The target is a helix-turn-helix domain-containing protein from Enterobacteriaceae, possibly represented by a single domain.

Target sequence: MDWIESDLSRRMTSAEVGQRAGYTRWHLQRLFKQVTGYTLVGYIRGRRMTVASELLRNSSLSIFDIHIQVGYDYGATFCYAFKQYFGMSASAFRNSNSDFSSKLIPPLR

Starting nanobody, numbered sequentially rather than by an antibody scheme: QVQLQESGGGLVQAGGSLRLSCAASGSISRILVAGWYRQAPGKQREFVAISVLDATIYAGSVKGRFTISRDNAKNTVYLQMNSLEPEDTAVYYCNVFSLFGDYWGQGTQVTVSA

Predicted starting complex, target first:
């Protein structure tokens, strides 16, 4: 915690102007991981995929509607990410009874 | 679509206090990361404060004077600014990461007169 605060303080100097956003984002992701045990990006991706998997099996929503609800701008991006995460398409997932509990990420607190 | 609305800015004399608020105008999931940034005229936007769950960090120039807090039930983020200095004059922006998006407010002007 101490070194993060020191580095962010130094980021407020004129020498840091061109890289401020990237530097702050890196420290933010480290802080998030320290507090939660997940990277910010990994948590968001895992939670979105977990919610999508729940909607696929517990609702009749279309895959189109699901990708919107879990925060993807494009269906193709969602379908690719889903298949990468679970190893099968969203359609196949909906129609299977396979257990993926080990890949599911619970909500914080 | 979700919009963040900042409020509480204005004109204050040096040594005074202001409390900024930032409320979501739509449905968002739990706030994962909340932050305040500021941009003075002719300068780049700079970090002021960040909150992740119970952990907070501050820019050195505001540490001890500013306090970030949030109310997760109201999806509202606050910045208490005490002992204000003319160098704190800037547009202050709220930033929230939630599960479904990275949101920014439109900014609120804070002006600290000598």
């Amino acid at each position: 915690m101490d070194w993060i605060e020191s580095d962010l303080s130094r980021r407020m100097t004129s020498a840091e102007v061109g890289q401020r956003a990237g530097y702050t984002r890196w420290h933010l992701q480290r802080l998030f991981k320290q507090v939660t045990g997940y990277t910010l990006v990994g948590y968001i991706r895992g939670r979105r995929m977990t919610v999508a998997s729940e909607l696929l099996r517990n609702s009749s929503l279309s895959i189109f509607d699901i990708h919107i609800q879990v925060g993807y701008d494009y269906g193709a991006t969602f379908c690719y990410a889903f298949k990468q995460y679970f190893g099968m398409s969203a359609s196949a997932f909906r129609n299977s009874n396979s257990d993926f509990s080990s890949k599911l990420i619970p909500p914080l607190r | 679509q979700v919009q963040l609305q900042e409020s509480g800015g204005g004109l204050v004399q040096a040594g005074g206090s202001l409390r900024l608020s930032c409320a979501a105008s739509g449905s968002i999931s739990r706030i994962l990361v909340a932050g305040w940034y500021r941009q003075a005229p002719g300068k780049q936007r700079e970090f002021v404060a960040i909150s992740v769950l119970d952990a907070t960090i501050y820019a050195g120039s505001v540490k001890g004077r500013f306090t970030i807090s949030r109310d997760n039930a109201k999806n509202t983020v606050y910045l208490q600014m005490n002992s204000l200095e003319p160098e704190d004059t800037a547009v202050y922006y709220c930033n929230v990461f939630s599960l479904f998006g990275d949101y920014w407010g439109q900014g609120t002007q804070v002006t600290v007169s000598a």

All structures and all effects of sequence changes are inferred by computation, not measured.

With the starting nanobody as the reference, the first mutant changes leucine 32 to tryptophan, valine 33 to tryptophan and phenylalanine 100 to glutamine. In CDR1, Leu32 rests on target Tyr43 and Ile44, and Val33 on target Leu28 and Phe32; in CDR3, Phe100 meets target Val70. The predicted change in binding is a decrease. No reliable pose emerges. The large indole rings may crowd the target's helices, although no substitution is tested alone.

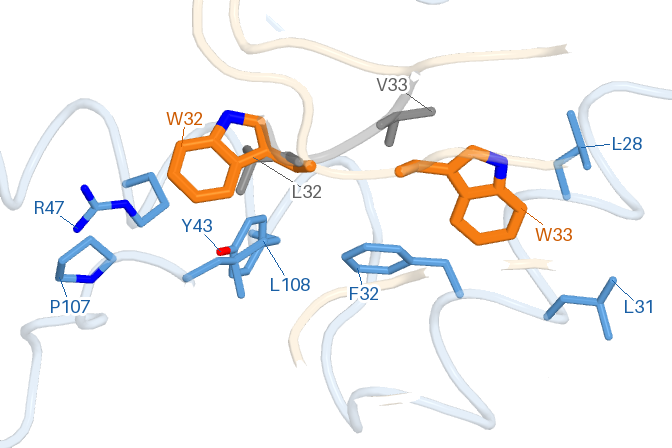
Leucine 32 to tryptophan and valine 33 to tryptophan near target Leu28, Phe32 and Tyr43, with old side chains gray, new ones orange and target residues blue. Here and below, any dashes link polar atoms that lie close in one sampled model; a bond that most other predictions lack is treated as absent in the text.

The next mutant changes only phenylalanine 100 to valine, removing the ring that lies against target Val70. Under this substitution, predicted binding is essentially unaffected, and the reference stands. The pose shifts, and Val100 merely grazes target Arg48. The aromatic contact therefore appears dispensable.

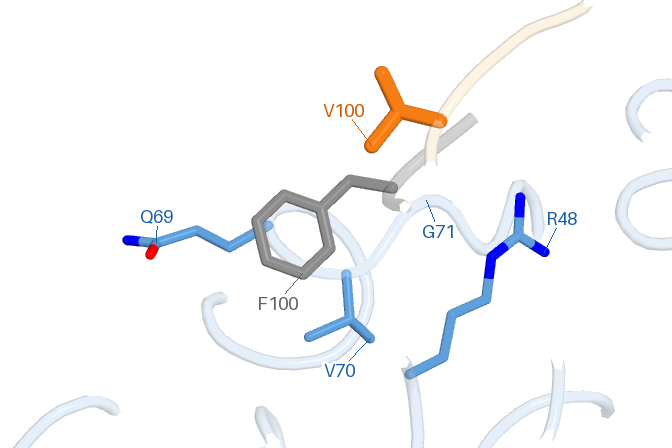
Phenylalanine 100 to valine, with target Arg48, Gln69, Val70 and Gly71.

Threonine 56 to serine and isoleucine 57 to threonine, both in CDR2, are combined with phenylalanine 100 to serine. Thr56 has no consistent partner, Ile57 contacts target Leu31, and Phe100 contacts target Val70. In this mutant, the modelled interaction is roughly preserved, so nothing is carried forward. In a shifted pose, Thr57 still rests on target Leu31 and Ser56 brushes it, while Ser100 skims target Arg48 and Gly71. Positions 57 and 100 seem to tolerate small polar residues.

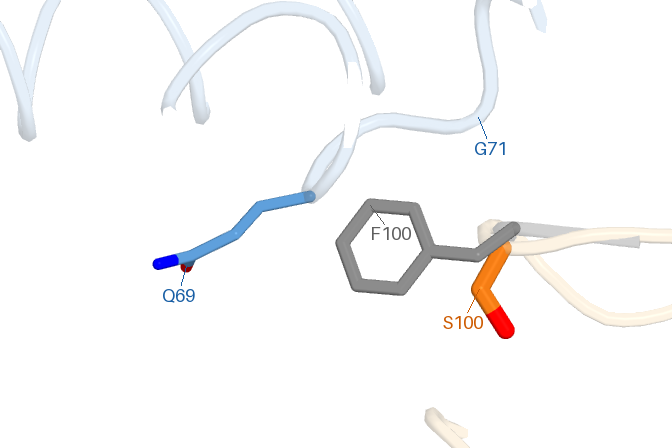
Phenylalanine 100 to serine near target Gln69 and Gly71, with the old binder superposed on the new pose.

Leucine 53 to methionine alters a CDR2 residue that sits against target Val35. Given this substitution, binding is expected to be about the same, and the reference is retained. Met53 keeps that contact and reaches target Arg109, against which binder Arg30 now also settles. The flexible methionine apparently replaces leucine adequately, but the added contacts bring no clear benefit.

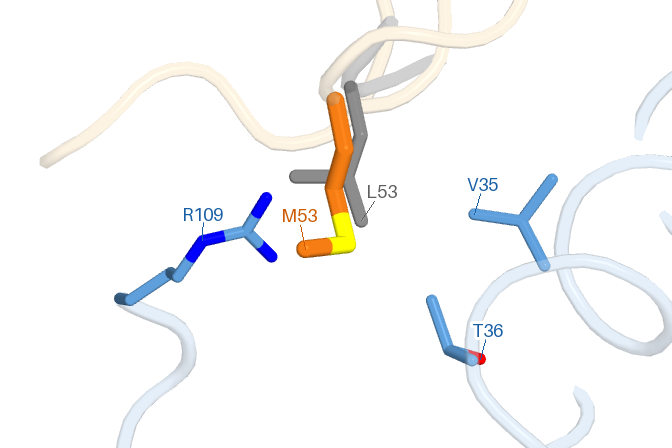
Leucine 53 to methionine, with target Val35, Thr36 and Arg109.

Another mutant carries valine 33 to leucine, alanine 59 to leucine and phenylalanine 100 to leucine. Val33 lies on target Leu28 and Phe32, Phe100 lies on target Val70, and Ala59 makes no lasting contact. The prediction flags a loss of affinity. The complex cannot be modelled with confidence. Since position 100 has accepted smaller residues, the added bulk at 33 or 59 is the likelier cause.

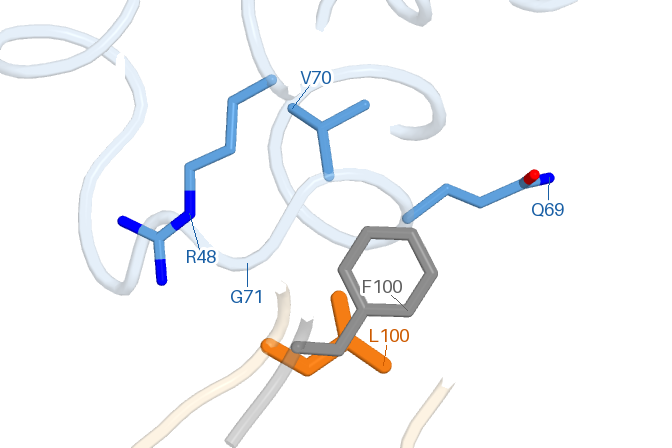
Phenylalanine 100 to leucine, with target Arg48, Gln69, Val70 and Gly71.

Valine 52 to leucine, leucine 53 to isoleucine and leucine 99 to isoleucine are tested together. Val52 nestles among target Leu31, Phe32 and Val35, and Leu53 adjoins the same valine. Leu99 contacts target Ile44 and Arg47 and forms a backbone hydrogen bond with target Arg48. Computed binding decreases, and no dependable pose is found. All the replacements remain aliphatic, which points to shape, perhaps the extra carbon at position 52.

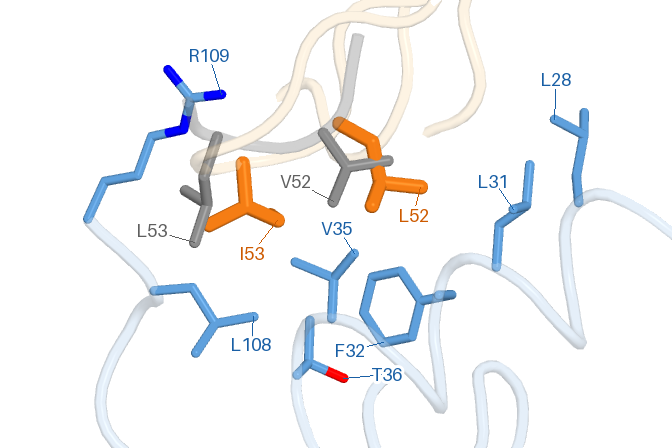
Valine 52 to leucine and leucine 53 to isoleucine, with target residues including Leu31, Phe32 and Val35.

Leucine 53 to alanine, on its own, trims the side chain that covers target Val35. Under this substitution, predicted binding is worse. The nanobody's placement becomes uncertain, suggesting that this reference, with its particular set of surrounding residues, relies on the hydrophobic contact there.

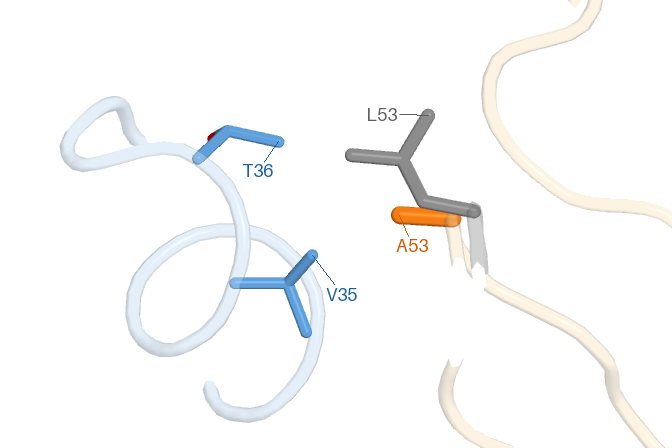
Leucine 53 to alanine near target Val35 and Thr36, with the mutant superposed on the earlier pose.

The following mutant combines leucine 53 to isoleucine, phenylalanine 97 to tyrosine and phenylalanine 100 to leucine. Leu53 and Phe100 contact target Val35 and Val70, respectively, while Phe97 in CDR3 lies against target Arg25, Leu28 and Leu40. The modelled interaction is approximately preserved, and the reference is kept. The pose, however, is different: Ile53 moves to target Ile44 and Arg47, Tyr97 retains only target Arg25, and Leu100 has no stable partner. The result thus says little about how these residues fit the original site.

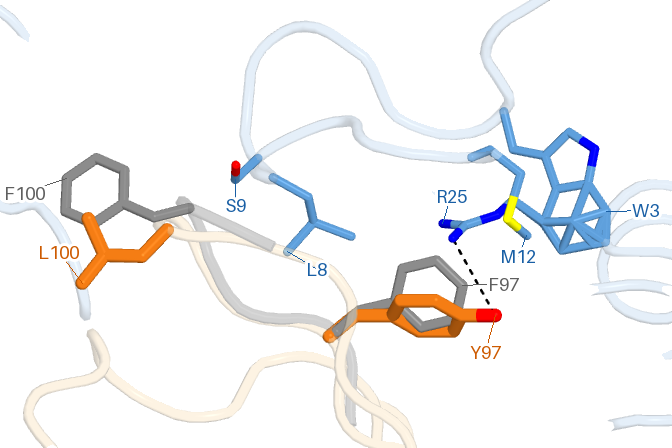
Phenylalanine 97 to tyrosine and phenylalanine 100 to leucine near target Trp3, Met12 and Arg25, with the old binder superposed on the new pose.

Leucine 53 to alanine is next joined by leucine 99 to valine and phenylalanine 100 to leucine. The original residues engage target Val35, target Ile44, Arg47 and Arg48, and target Val70, in that order. Given these substitutions, binding is expected to be diminished. No credible pose results. Ala53 alone has the same effect in this reference, so the CDR3 changes evidently fail to compensate but need not be harmful themselves.

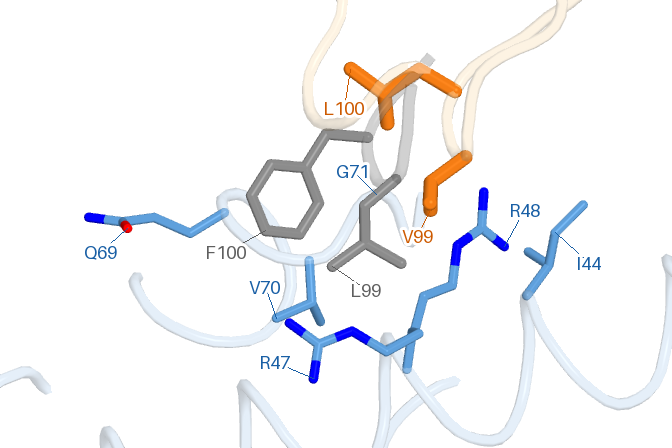
Leucine 99 to valine and phenylalanine 100 to leucine, with target Ile44, Arg47, Arg48 and Val70.

A further mutant introduces leucine 32 to phenylalanine, threonine 56 to serine and tyrosine 58 to aspartate. Only Leu32 has consistent partners, target Tyr43 and Ile44. The prediction signals reduced affinity, with no well-defined pose. A rigid ring may fit poorly at position 32, although replacing Tyr58 with a charged residue could also disturb the nanobody itself.

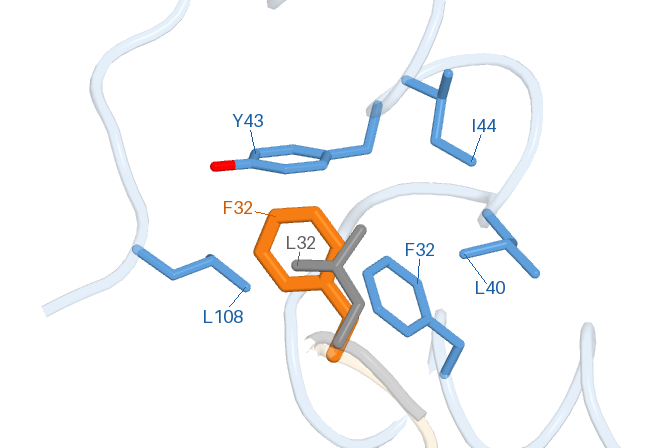
Leucine 32 to phenylalanine near target Leu40, Tyr43 and Ile44, with the mutant superposed on the earlier pose.

Threonine 56 to lysine places a positive charge at a position with no regular target contact. There is essentially no predicted change in binding, and the reference remains. Lys56 likewise finds no steady partner, probably because it stays exposed to solvent.

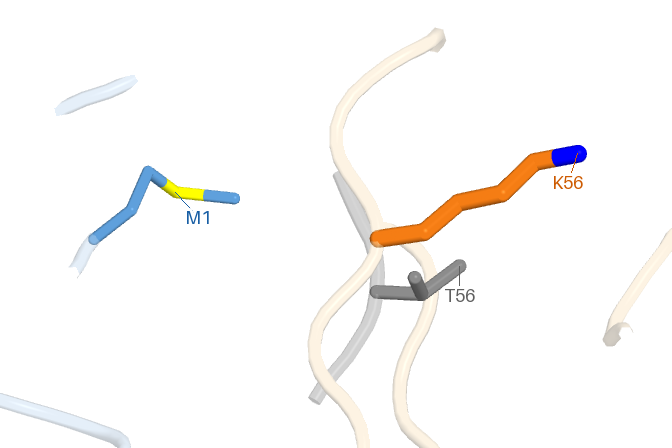
Threonine 56 to lysine, with target Met1.

Valine 52 to leucine and leucine 99 to isoleucine are now paired with phenylalanine 97 to tyrosine. Val52 contacts target Leu31, Phe32 and Val35; Leu99, target Ile44, Arg47 and Arg48; and Phe97, target Arg25, Leu28 and Leu40. Under these substitutions, computed binding is worse. The pose is again unreliable, as in the earlier mutant containing Leu52 and Ile99. Crowding at position 52 would explain both results, but neither separates it from the other changes.

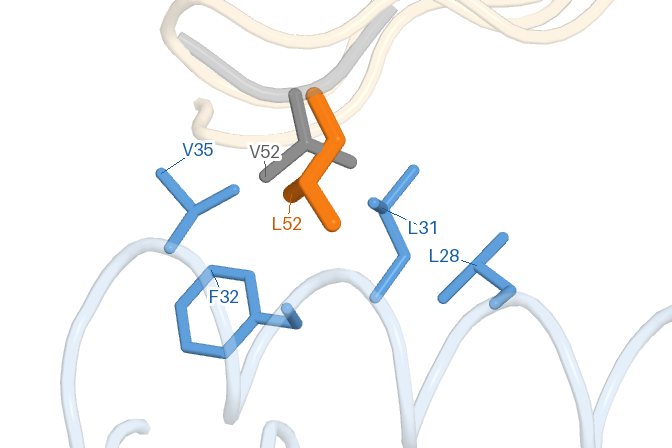
Valine 52 to leucine near target Leu28, Leu31, Phe32 and Val35, with the mutant superposed on the earlier pose.

The next mutant comprises arginine 30 to glutamine, valine 52 to tyrosine and alanine 59 to leucine. Binder Arg30 lightly contacts target Leu108 and Arg109, Val52 occupies the patch formed by target Leu31, Phe32 and Val35, and Ala59 has no steady partner. The modelled interaction is weakened, and no trustworthy pose is obtained. Tyrosine may be too large for the valine's place, though Leu59 has also appeared in another unfavorable mutant.

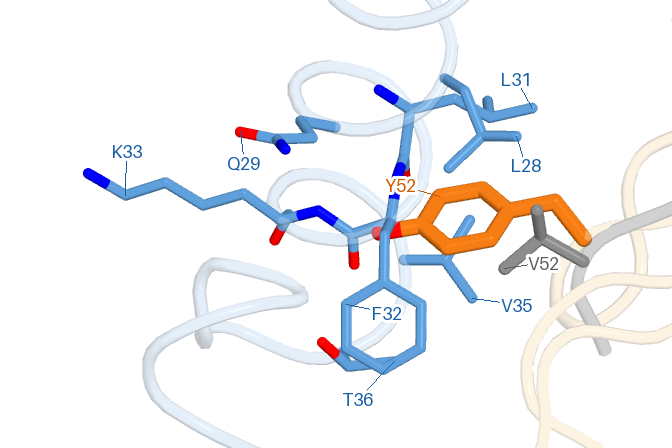
Valine 52 to tyrosine near target Leu31, Phe32 and Val35, with the mutant superposed on the earlier pose.

Isoleucine 31 to methionine, isoleucine 57 to glutamate and phenylalanine 100 to leucine are introduced together. Ile31 has no consistent contact, Ile57 rests on target Leu31, and Phe100 on target Val70. Given these substitutions, binding is expected to improve, and this mutant becomes the reference. In a shifted pose, Glu57 lies against target His27, hydrogen-bonds to it and forms a salt bridge with target Arg30. Met31 remains without a partner, and Leu100 only skims target Arg48 and Gln69 through Gly71. Binder Ala55 gains target Leu31, while binder Tyr37 contacts target Arg25 and binder Asn95 hydrogen-bonds to it. A carboxylate suits the histidine and arginine nearby, making Glu57 a plausible contributor, but its effect is not isolated.

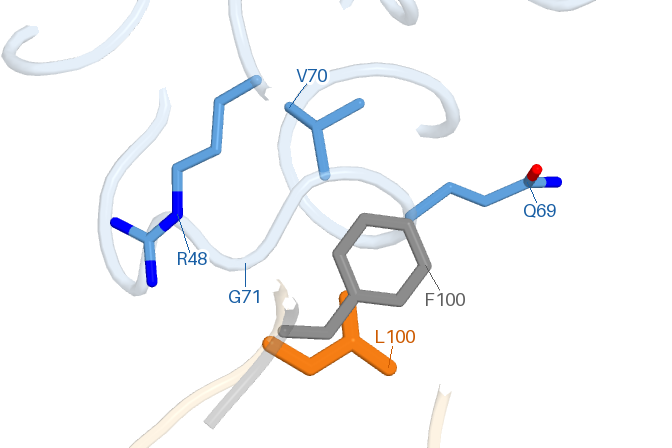
Phenylalanine 100 to leucine, with target Arg48, Gln69, Val70 and Gly71.

In this reference, leucine 99 to isoleucine is tested alone. Leu99 lies against target Ile44, Arg47 and Arg48, with a backbone hydrogen bond to the last. The prediction flags a gain in affinity, and the mutant becomes the reference. Ile99 keeps the hydrogen bond but loses the side-chain packing, and binder Tyr37 and Asn95 release target Arg25. The contacts do not explain the gain. The result does suggest that Ile99 was not the main liability in the earlier mutants that also carried Leu52.

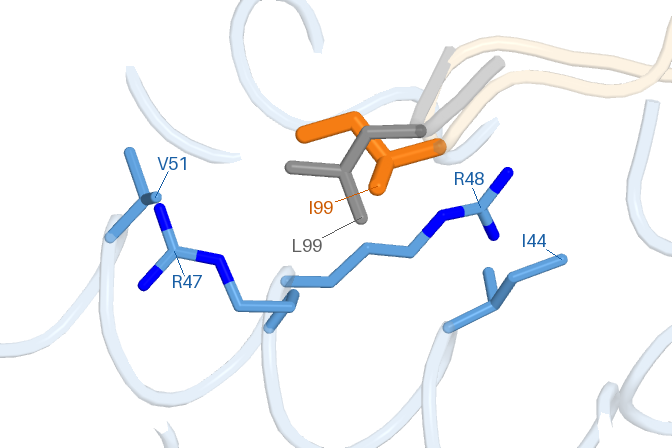
Leucine 99 to isoleucine, with target Ile44, Arg47, Arg48 and Val51.

The subsequent mutant carries isoleucine 50 to alanine, leucine 53 to alanine and phenylalanine 97 to isoleucine. Ile50 in CDR2 contacts target His27, Leu28 and Leu31; Leu53, target Val35 and Leu108; and Phe97, target Leu28 and Leu40. Predicted binding increases, and all these substitutions pass into the reference. Ala50 retains target Leu28, Ala53 grazes target Val35 and Thr36, and Ile97 sits against target Trp3 and Leu40. Binder Leu32 gains target Leu40 and Leu108, and Ile99 gains target Ile44. Meanwhile, Val33 loses target Phe32, Val52 loses target Val35, and Glu57 loses its salt bridge. The smaller side chains may jointly let the loops settle differently on the helices. Ala53 is unfavorable in the starting nanobody, so its effect probably depends on its surroundings.

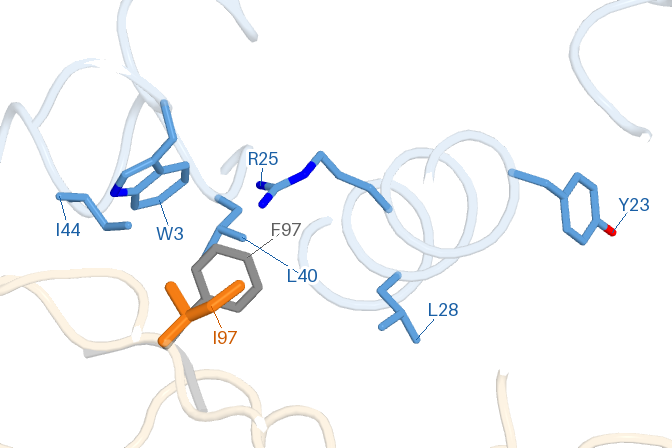
Phenylalanine 97 to isoleucine, with target Trp3, Arg25, Leu28 and Leu40.

Leucine 32 to phenylalanine is then combined with aspartate 54 to glutamine and glutamate 57 to glutamine. Leu32 fits among target Leu40, Tyr43, Ile44 and Leu108, Asp54 brushes target Val35, and Glu57 is hydrogen-bonded to target His27. Under these substitutions, predicted binding is worse. Phe32 in the binder exchanges target Leu40 for Arg47, Gln54 grazes target Arg109, and Gln57 makes only light contacts, without the hydrogen bond. Binder Val33 moves from target Leu40 to Leu28 and Phe32, framework Phe47 moves from target Thr24 to His27, and Ala50 loses target Leu28. Both the bulkier ring and the removal of negative charge beside a basic surface could contribute.

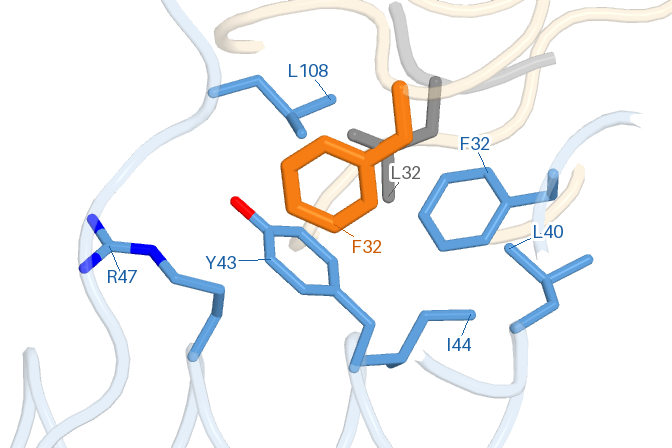
Leucine 32 to phenylalanine, with target Leu40, Tyr43, Ile44, Arg47 and Leu108.

Aspartate 54 to glutamate is tested with serine 98 to alanine and isoleucine 99 to serine. Asp54 skims target Val35, Ser98 skims target Trp3 and Ile44, and Ile99 rests on target Ile44 while its backbone hydrogen-bonds to target Arg48. In this mutant, the modelled interaction is greatly weakened. Ser99 keeps the hydrogen bond but loses the hydrophobic contact, and Glu54 and Ala98 touch the target only lightly. Binder Leu32 loses target Leu108, although Val33 gains target Leu28 and Asn95 hydrogen-bonds to target Arg25. A small polar residue at position 99 is the likeliest cause, though it is not tested alone.

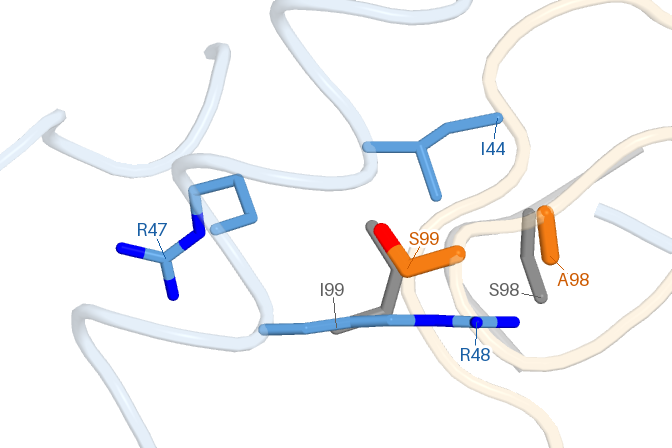
Isoleucine 99 to serine and serine 98 to alanine, with target Ile44, Arg47 and Arg48.

The best design overall carries Met31, Ala50, Ala53, Glu57, Ile97, Ile99 and Leu100. It is predicted to bind far better than the starting nanobody, and its interface is modelled with confidence.

Final sequence: QVQLQESGGGLVQAGGSLRLSCAASGSISRMLVAGWYRQAPGKQREFVAASVADATEYAGSVKGRFTISRDNAKNTVYLQMNSLEPEDTAVYYCNVISILGDYWGQGTQVTVSA

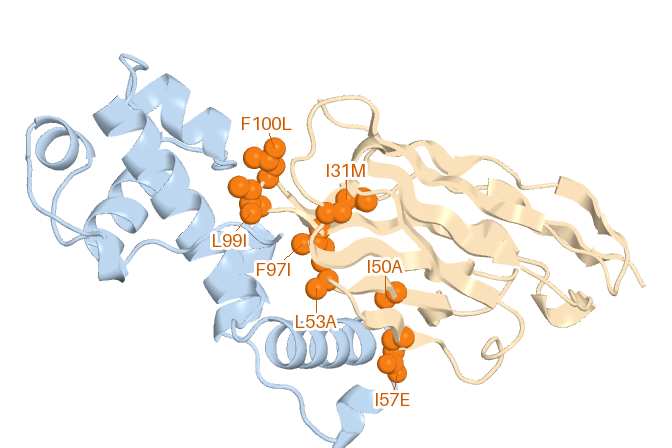
The final complex, with the target pale blue, the binder pale orange and side chains that differ from the start as orange spheres.

The predictions favor modestly sized aliphatic residues against this target's hydrophobic helical surface. Binder Leu32 fits among target Leu40, Tyr43, Ile44 and Leu108, with Val33 and Ile97 also on target Leu40 and Ile97 reaching target Trp3. Binder Ala50, Val52 and Ala55 cover target Leu28, Leu31 and Phe32. Position 99 appears to need a branched hydrophobic side chain near target Ile44 in addition to its backbone hydrogen bond to target Arg48. Around this core, the models favor acidic residues, with binder Glu57 hydrogen-bonded to target His27 and Asp102 resting on target Trp3 while forming a salt bridge with target Arg25. Binder Arg30 adds a hydrogen bond to the backbone of target Arg109, and framework Phe47 contacts target Thr24. Binder positions 56 and 100 appear permissive, whereas alanine at 53 is favored only in a suitable context. The predictions argue against enlarging binder positions 32, 33 or 52, neutralizing Glu57, or placing a small polar residue at 99, although each of these was tested only alongside other substitutions.